# Design review of a minibinder against a DUF2849 domain-containing protein

The starting design was a 78-residue helical minibinder that lay with its second and third helices against the target, a bacterial DUF2849 domain-containing protein. No experiment stood behind the structures or binding outcomes described here; all were computed predictions.

Target sequence: MTTEKGKALTANRLDDGLVVFLTRSGDWSPRIDDAAVAQEAEAASALEARGHAAEAGNLVTDAYLIDVERVDGRVRPSHIRERIRTLGPTVRTDLGKQAEGAGGGFQATAP

Starting design: SAAEVYRKLERVMELSEELMRLARRQGATEGIAGSFRQDGRWAREFLEANGPESPDAREYVDDTLRVFEKRAAAYRRR

This is the structural model for those sequences.
Amino acid sequence: MTTEKGKALTANRLDDGLVVFLTRSGDWSPRIDDAAVAQEAEAASALEARGHAAEAGNLVTDAYLIDVERVDGRVRPSHIRERIRTLGPTVRTDLGKQAEGAGGGFQATAP
Amino acid sequence: SAAEVYRKLERVMELSEELMRLARRQGATEGIAGSFRQDGRWAREFLEANGPESPDAREYVDDTLRVFEKRAAAYRRR
């Protein structure tokens, strides 16, 4: 089985600004592998509505859908910005180093 | 063109500051307000590391600009 495409919902957690993803159980996780993935427009709209409800409930902010792929049972964002965001704040502070995310979107420009 | 990419990054950096100020005015935590500045920095650093001719760097700047413009419009409506 190869790549399956879908959408996931990401946001920033209000308490600390951490990048999080809406899970199937309705919780929020910093791990994209826990994300609920919608493969149809109706399911994607349902995820978006739940994200907006969580914004209204003061749990998260800036909720939006992102394109993701399932590759060998793992979930990853299709676009480089979102892949970098999934790496977490510690990795994001080291952008000048070889990050493991995105399969080499970073050049080895540091000395 | 390279000039276009740098122009877009300039707008990203301007928007990151505006979003930080708007978020603070509306009572956001420093974590949320700071996240806009951090996201702008990440786009700048990625462009600097990879160059304006990198398709990934162009995509990164484009996507950040799009997200920031949408968020700024939402904050201004409040």

On binder helix 2, Ile32 rested against target Leu14 and Thr61, while Asp39 formed salt bridges with target Arg81, Arg85 and Arg92. Binder Trp42 lay among target Ile84, Val91, Arg92 and Leu95, and binder Phe46 met target Ile80. Helix 3 ran past target His79, Ile80 and Arg81, and farther along it binder Arg71 paired with target Asp62.

Round 1. The predicted effect of Y75A on binding was unfavorable. Binder Tyr75, near the end of helix 3, had only grazed target Thr61, yet the alanine variant could not be placed reliably on the target. So light a contact did not explain the loss. The starting sequence remained the working design.

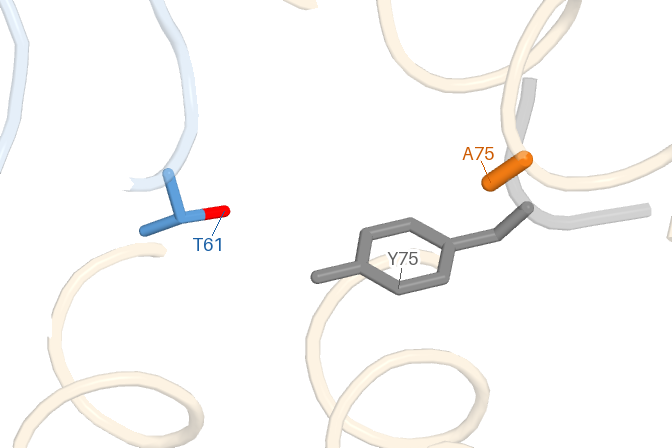
Y75A beside target Thr61, with the old side chain in gray, the new one in orange and the target's residues in blue. Here and below, any dashes link polar atoms that lie close in one sampled model; the text counts only contacts that most of the models share.

Round 2. In simulations of the complex, the F36Y variant was predicted to bind more favorably than the working design. Binder Phe36 on helix 2 had scarcely reached target Asp62, whereas tyrosine lay against it and formed a hydrogen bond. The added hydroxyl, a good donor to a carboxylate, probably accounted for the gain. The mutation was kept.

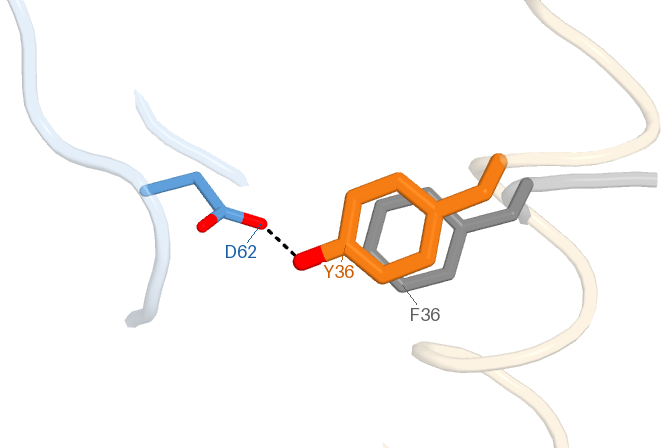
F36Y beside target Asp62.

Round 3. R71D was expected to weaken binding greatly. Binder Arg71 on helix 3 had leaned on target Asp62 and formed a salt bridge with it; with aspartate, no dependable pose emerged. A short acid facing another acid plausibly lost the contact and added repulsion. The mutation was dropped.

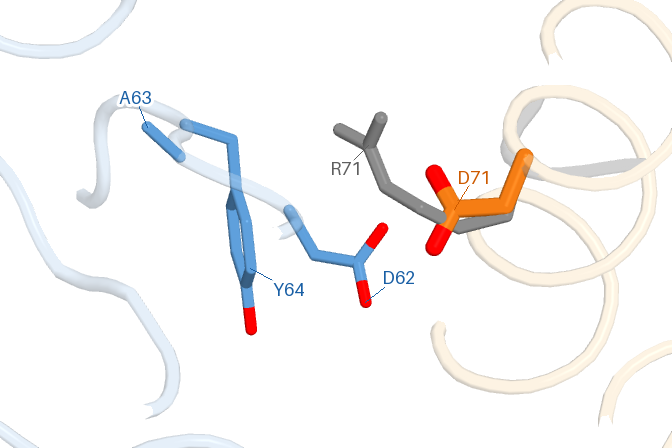
R71D laid onto the earlier design's pose, with target Asp62, Ala63 and Tyr64.

Round 4. For A49Y, the computed effect on binding was unfavorable. Binder Ala49 on helix 2 had no lasting contact with the target, and tyrosine merely brushed target Gly105. The ring seemed to add bulk with little to hold on to, though the contacts gave no clear cause for the decline. Alanine stayed.

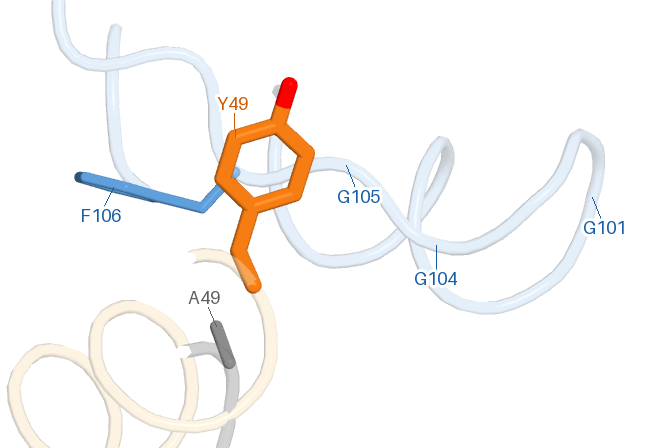
A49Y with target Gly101, Gly104, Gly105 and Phe106.

Round 5. The V67I variant was predicted to bind more favorably than the working design. Like valine, isoleucine at this helix 3 position sat against target Tyr64 and Arg81, but the pose shifted and binder Ile32 gained contact with target Gly17. The extra carbon may have improved the fit locally or through that shift. The mutation was carried forward.

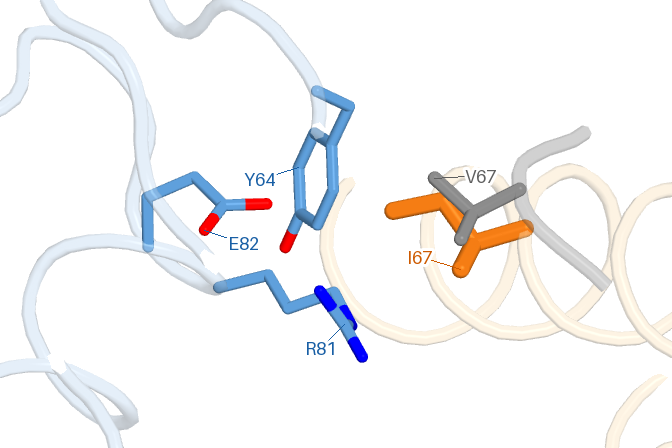
V67I with target Tyr64, Arg81 and Glu82.

Round 6. R71H was expected to give much weaker binding. Binder Arg71 had paired with target Asp62 while lying near the like charges of target Arg81 and Arg85. Histidine, mostly neutral, should have eased that repulsion, but the variant had no trustworthy placement. Its short, rigid ring may have been unable to reach the target aspartate. The working design was unchanged.

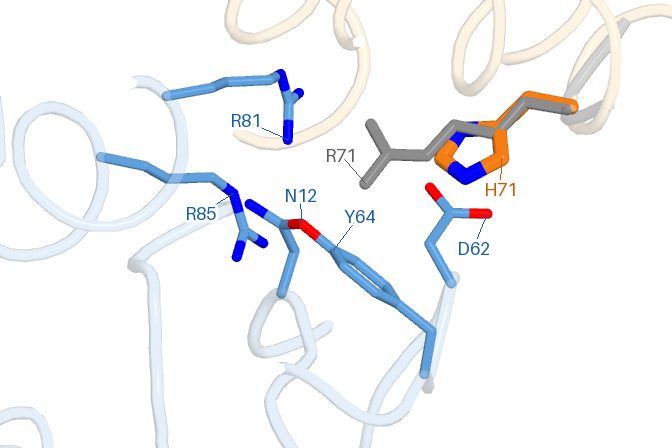
R71H laid onto the earlier design's pose, with target Asn12, Asp62, Tyr64, Arg81 and Arg85.

Round 7. Y75R had a favorable predicted effect on binding. Binder Tyr75 by then made no persistent target contact, and arginine only skimmed target Thr61; elsewhere, binder Trp42 lost its contact with target Ile84. These contacts did not explain the gain, although a positive charge might have suited the acidic target residues in this region. The mutation joined the working design.

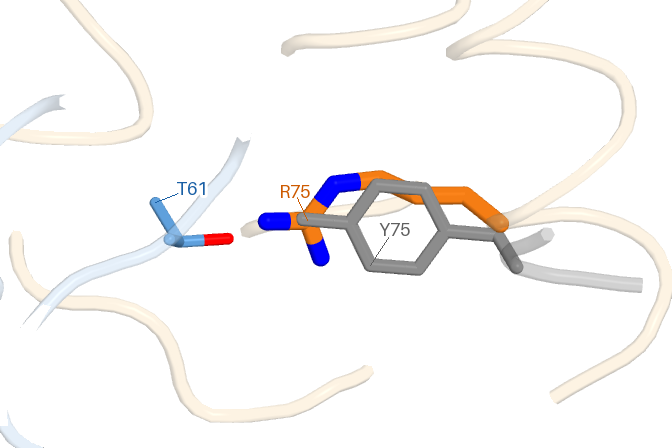
Y75R beside target Thr61.

Round 8. In the modelled complex, the R75E variant was predicted to bind far less favorably than the working design. The light touch of binder Arg75 on target Thr61 gave way to a glutamate close to target Glu55, making repulsion between the acids a likely cause. Binder Arg71 gained a salt bridge to that same target glutamate and moved clear of target Arg81 and Arg85, but this evidently did not compensate. The binder kept Arg75.

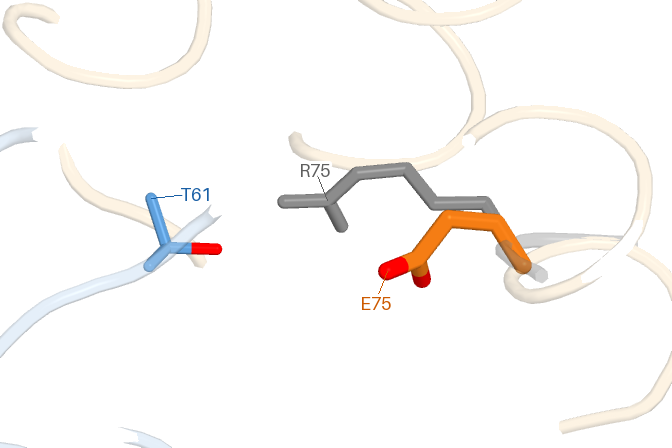
R75E beside target Thr61.

Round 9. N50F was expected to leave binding about the same. Neither asparagine nor phenylalanine at this helix 2 position held a contact with the target. The pose moved, and binder Trp42 traded packing against target Arg92 for target Ile84, with no apparent net benefit. The mutation was not adopted.

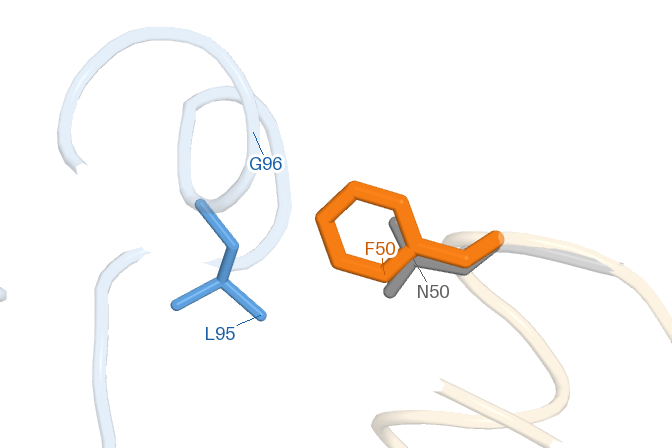
N50F with target Leu95 and Gly96, the old binder laid onto the new pose.

Round 10. The computed effect of I67F on binding was unfavorable. Phenylalanine kept the contacts of binder Ile67 with target Tyr64 and Arg81 and added target Asp62, while binder Arg71 no longer sat near target Arg81 and Arg85. On contacts alone this looked helpful, so the cause was uncertain. The site perhaps suited a compact branched side chain better than a broad ring. Isoleucine stayed.

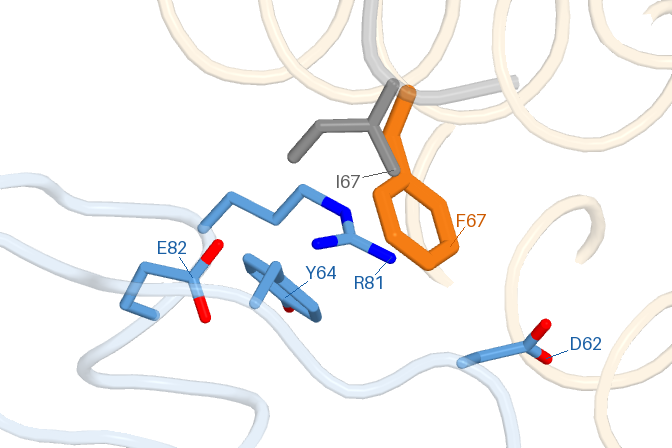
I67F with target Asp62, Tyr64, Arg81 and Glu82.

Round 11. In simulations, the I32E variant was predicted to bind much less favorably than the working design. Binder Ile32 had nestled among target Asn12, Leu14, Gly17 and Thr61. Glutamate kept only the threonine, adding a hydrogen bond to it, and brought a negative charge close to target Asp62. Lost packing and repulsion probably outweighed the new bond. The mutation was set aside.

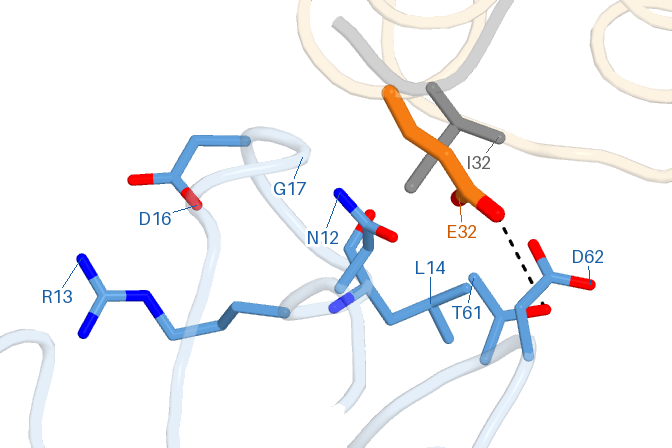
I32E with target residues including Asn12, Leu14, Gly17, Thr61 and Asp62.

Round 12. F46M was predicted to weaken binding sharply. Binder Phe46 on helix 2 had pressed against target Ile80 and Ile84, both of which methionine hardly reached. The flexible chain, though also hydrophobic, apparently could not cover this patch as the flat ring had. Phenylalanine was retained.

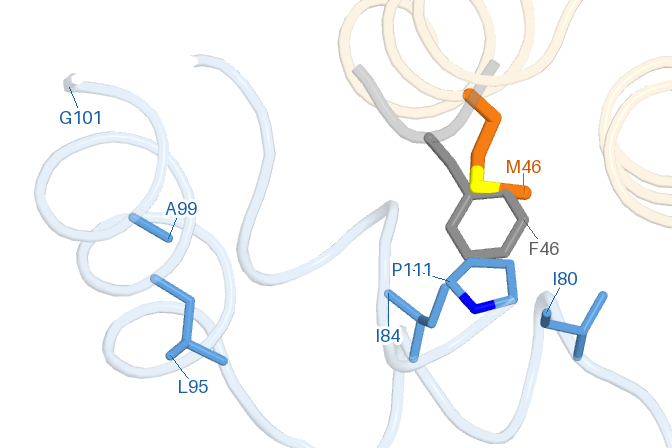
F46M with target residues including Ile80, Ile84 and Leu95.

Round 13. For R71V, the predicted effect on binding was strongly unfavorable. Binder Arg71 had supplied packing and a salt bridge at target Asp62, and the valine variant could not be positioned with confidence. Valine was probably too short and nonpolar for that partner, and its branching near the backbone is also less suited to a helix. The mutation was dropped.

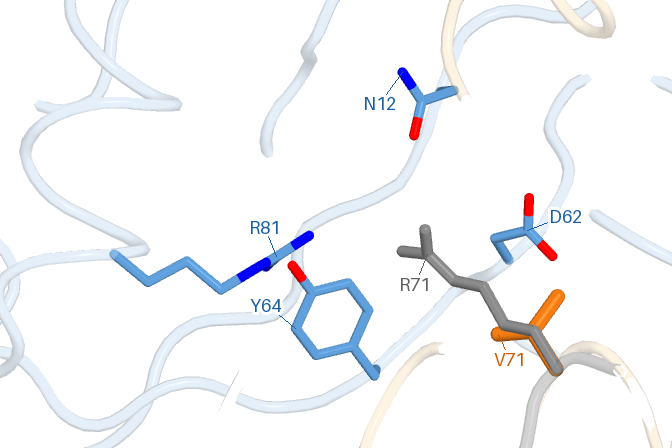
R71V laid onto the earlier design's pose, with target Asn12, Asp62, Tyr64 and Arg81.

Round 14. The W42D variant was computed to bind more favorably than the working design. Binder Trp42 on helix 2 had rested on target Arg92; aspartate preserved that contact and added a salt bridge. Binder Arg71 also ceased to lie near target Arg85. Complementary charge seemed worth more than aromatic bulk on this arginine-rich surface, and the mutation was kept.

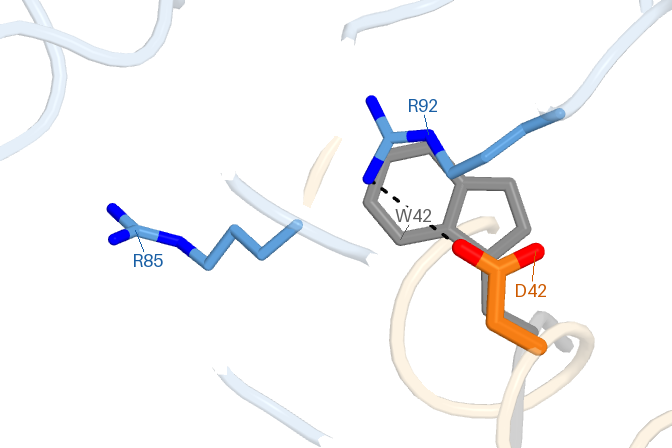
W42D with target Arg85 and Arg92.

Round 15. R71L was expected to cause a large loss of binding. Binder Arg71 had still been paired with target Asp62, close to target Arg81, and with leucine no reliable pose was found. Because leucine suits helices well, the likelier problem was a purely nonpolar side chain among charged neighbors. The working design stood.

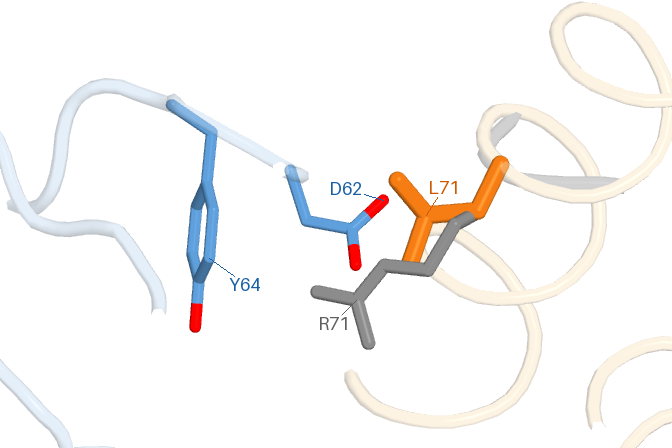
R71L laid onto the earlier design's pose, with target Asp62 and Tyr64.

Round 16. R71Q had a favorable computed effect on binding. Glutamine gave up the salt bridge to target Asp62 but still lay against that residue, and it removed a positive charge from beside target Arg81. Binder Asp39 regained salt bridges to target Arg85 and Arg92 and also packed against the former. The position thus seemed to need reach and polarity more than charge, a combination that aspartate, histidine, valine and leucine had not matched. The mutation was carried forward.

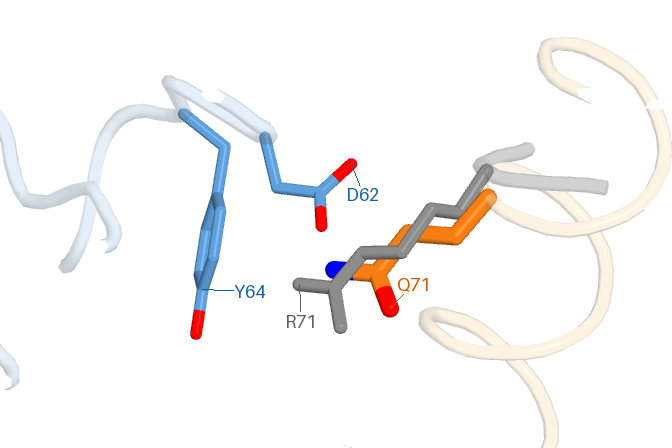
R71Q with target Asp62 and Tyr64.

Round 17. In simulations, the I32R variant was predicted to bind less favorably than the working design. Arginine kept the contacts of binder Ile32 with target Asn12 and Gly17, hydrogen-bonded to target Thr61 and formed a salt bridge with target Asp62, but lost target Leu14. As the pose shifted, binder Thr29 gained a hydrogen bond to the backbone of target Asp15, binder Asp42 left target Leu95, and binder Glu59 lost its bond to the backbone of target Ile80. The new polar contacts apparently did not repay these losses, and isoleucine stayed.

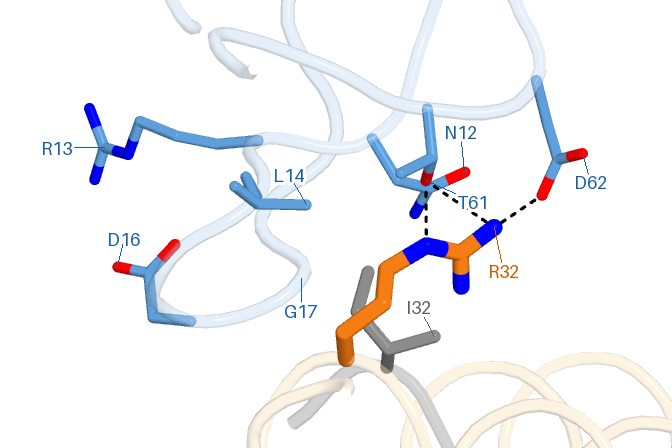
I32R with target residues including Asn12, Leu14, Gly17, Thr61 and Asp62.

Round 18. A49I was expected to leave binding essentially unchanged. Binder Ala49 had been in faint contact with target Gly96, and isoleucine found no steady partner, consistent with a position at the margin of the interface. The mutation was not taken up.

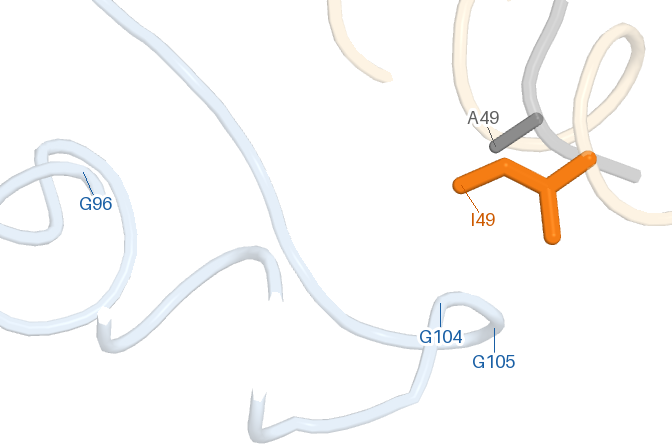
A49I with target Gly96, Gly104 and Gly105.

The best design overall was the working design from round 16, F36Y+W42D+V67I+R71Q+Y75R. It ranked far above the start in predicted binding, and its interface was modelled with confidence.

Final design: SAAEVYRKLERVMELSEELMRLARRQGATEGIAGSYRQDGRDAREFLEANGPESPDAREYVDDTLRIFEKQAAARRRR

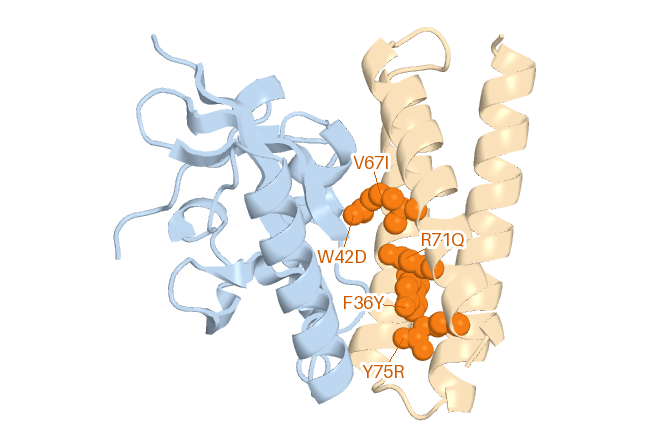
The whole final complex, with the target in pale blue, the binder in pale orange and the side chains that differ from the start as orange spheres.

The predictions favored a binder that met the target's arginines with acids: binder Asp39 against target Arg81, Arg85 and Arg92, and binder Asp42 against target Arg92. At target Asp62 they favored neutral polar partners, a hydrogen-bonding tyrosine at binder position 36 and a glutamine at 71. Hydrophobic packing worked best with binder Ile32 against target Leu14 and its neighbors, the ring of binder Phe46 on target Ile80, and binder Ile67 against target Tyr64 and Arg81. Arginine was preferred at binder position 75, despite little direct contact.

Several other contacts helped make up the modelled interface but were never varied. Binder Thr29 bonded to the backbone of target Leu14, binder Glu59 engaged target His79 and Ile80, and binder Tyr60, Asp63 and Thr64 gathered around target Arg81.

The predictions argued against either charge at binder position 32, methionine at 46, phenylalanine at 67, alanine or glutamate at 75, and aspartate, histidine or a nonpolar side chain at 71. Added bulk at binder positions 49 and 50 brought no predicted benefit.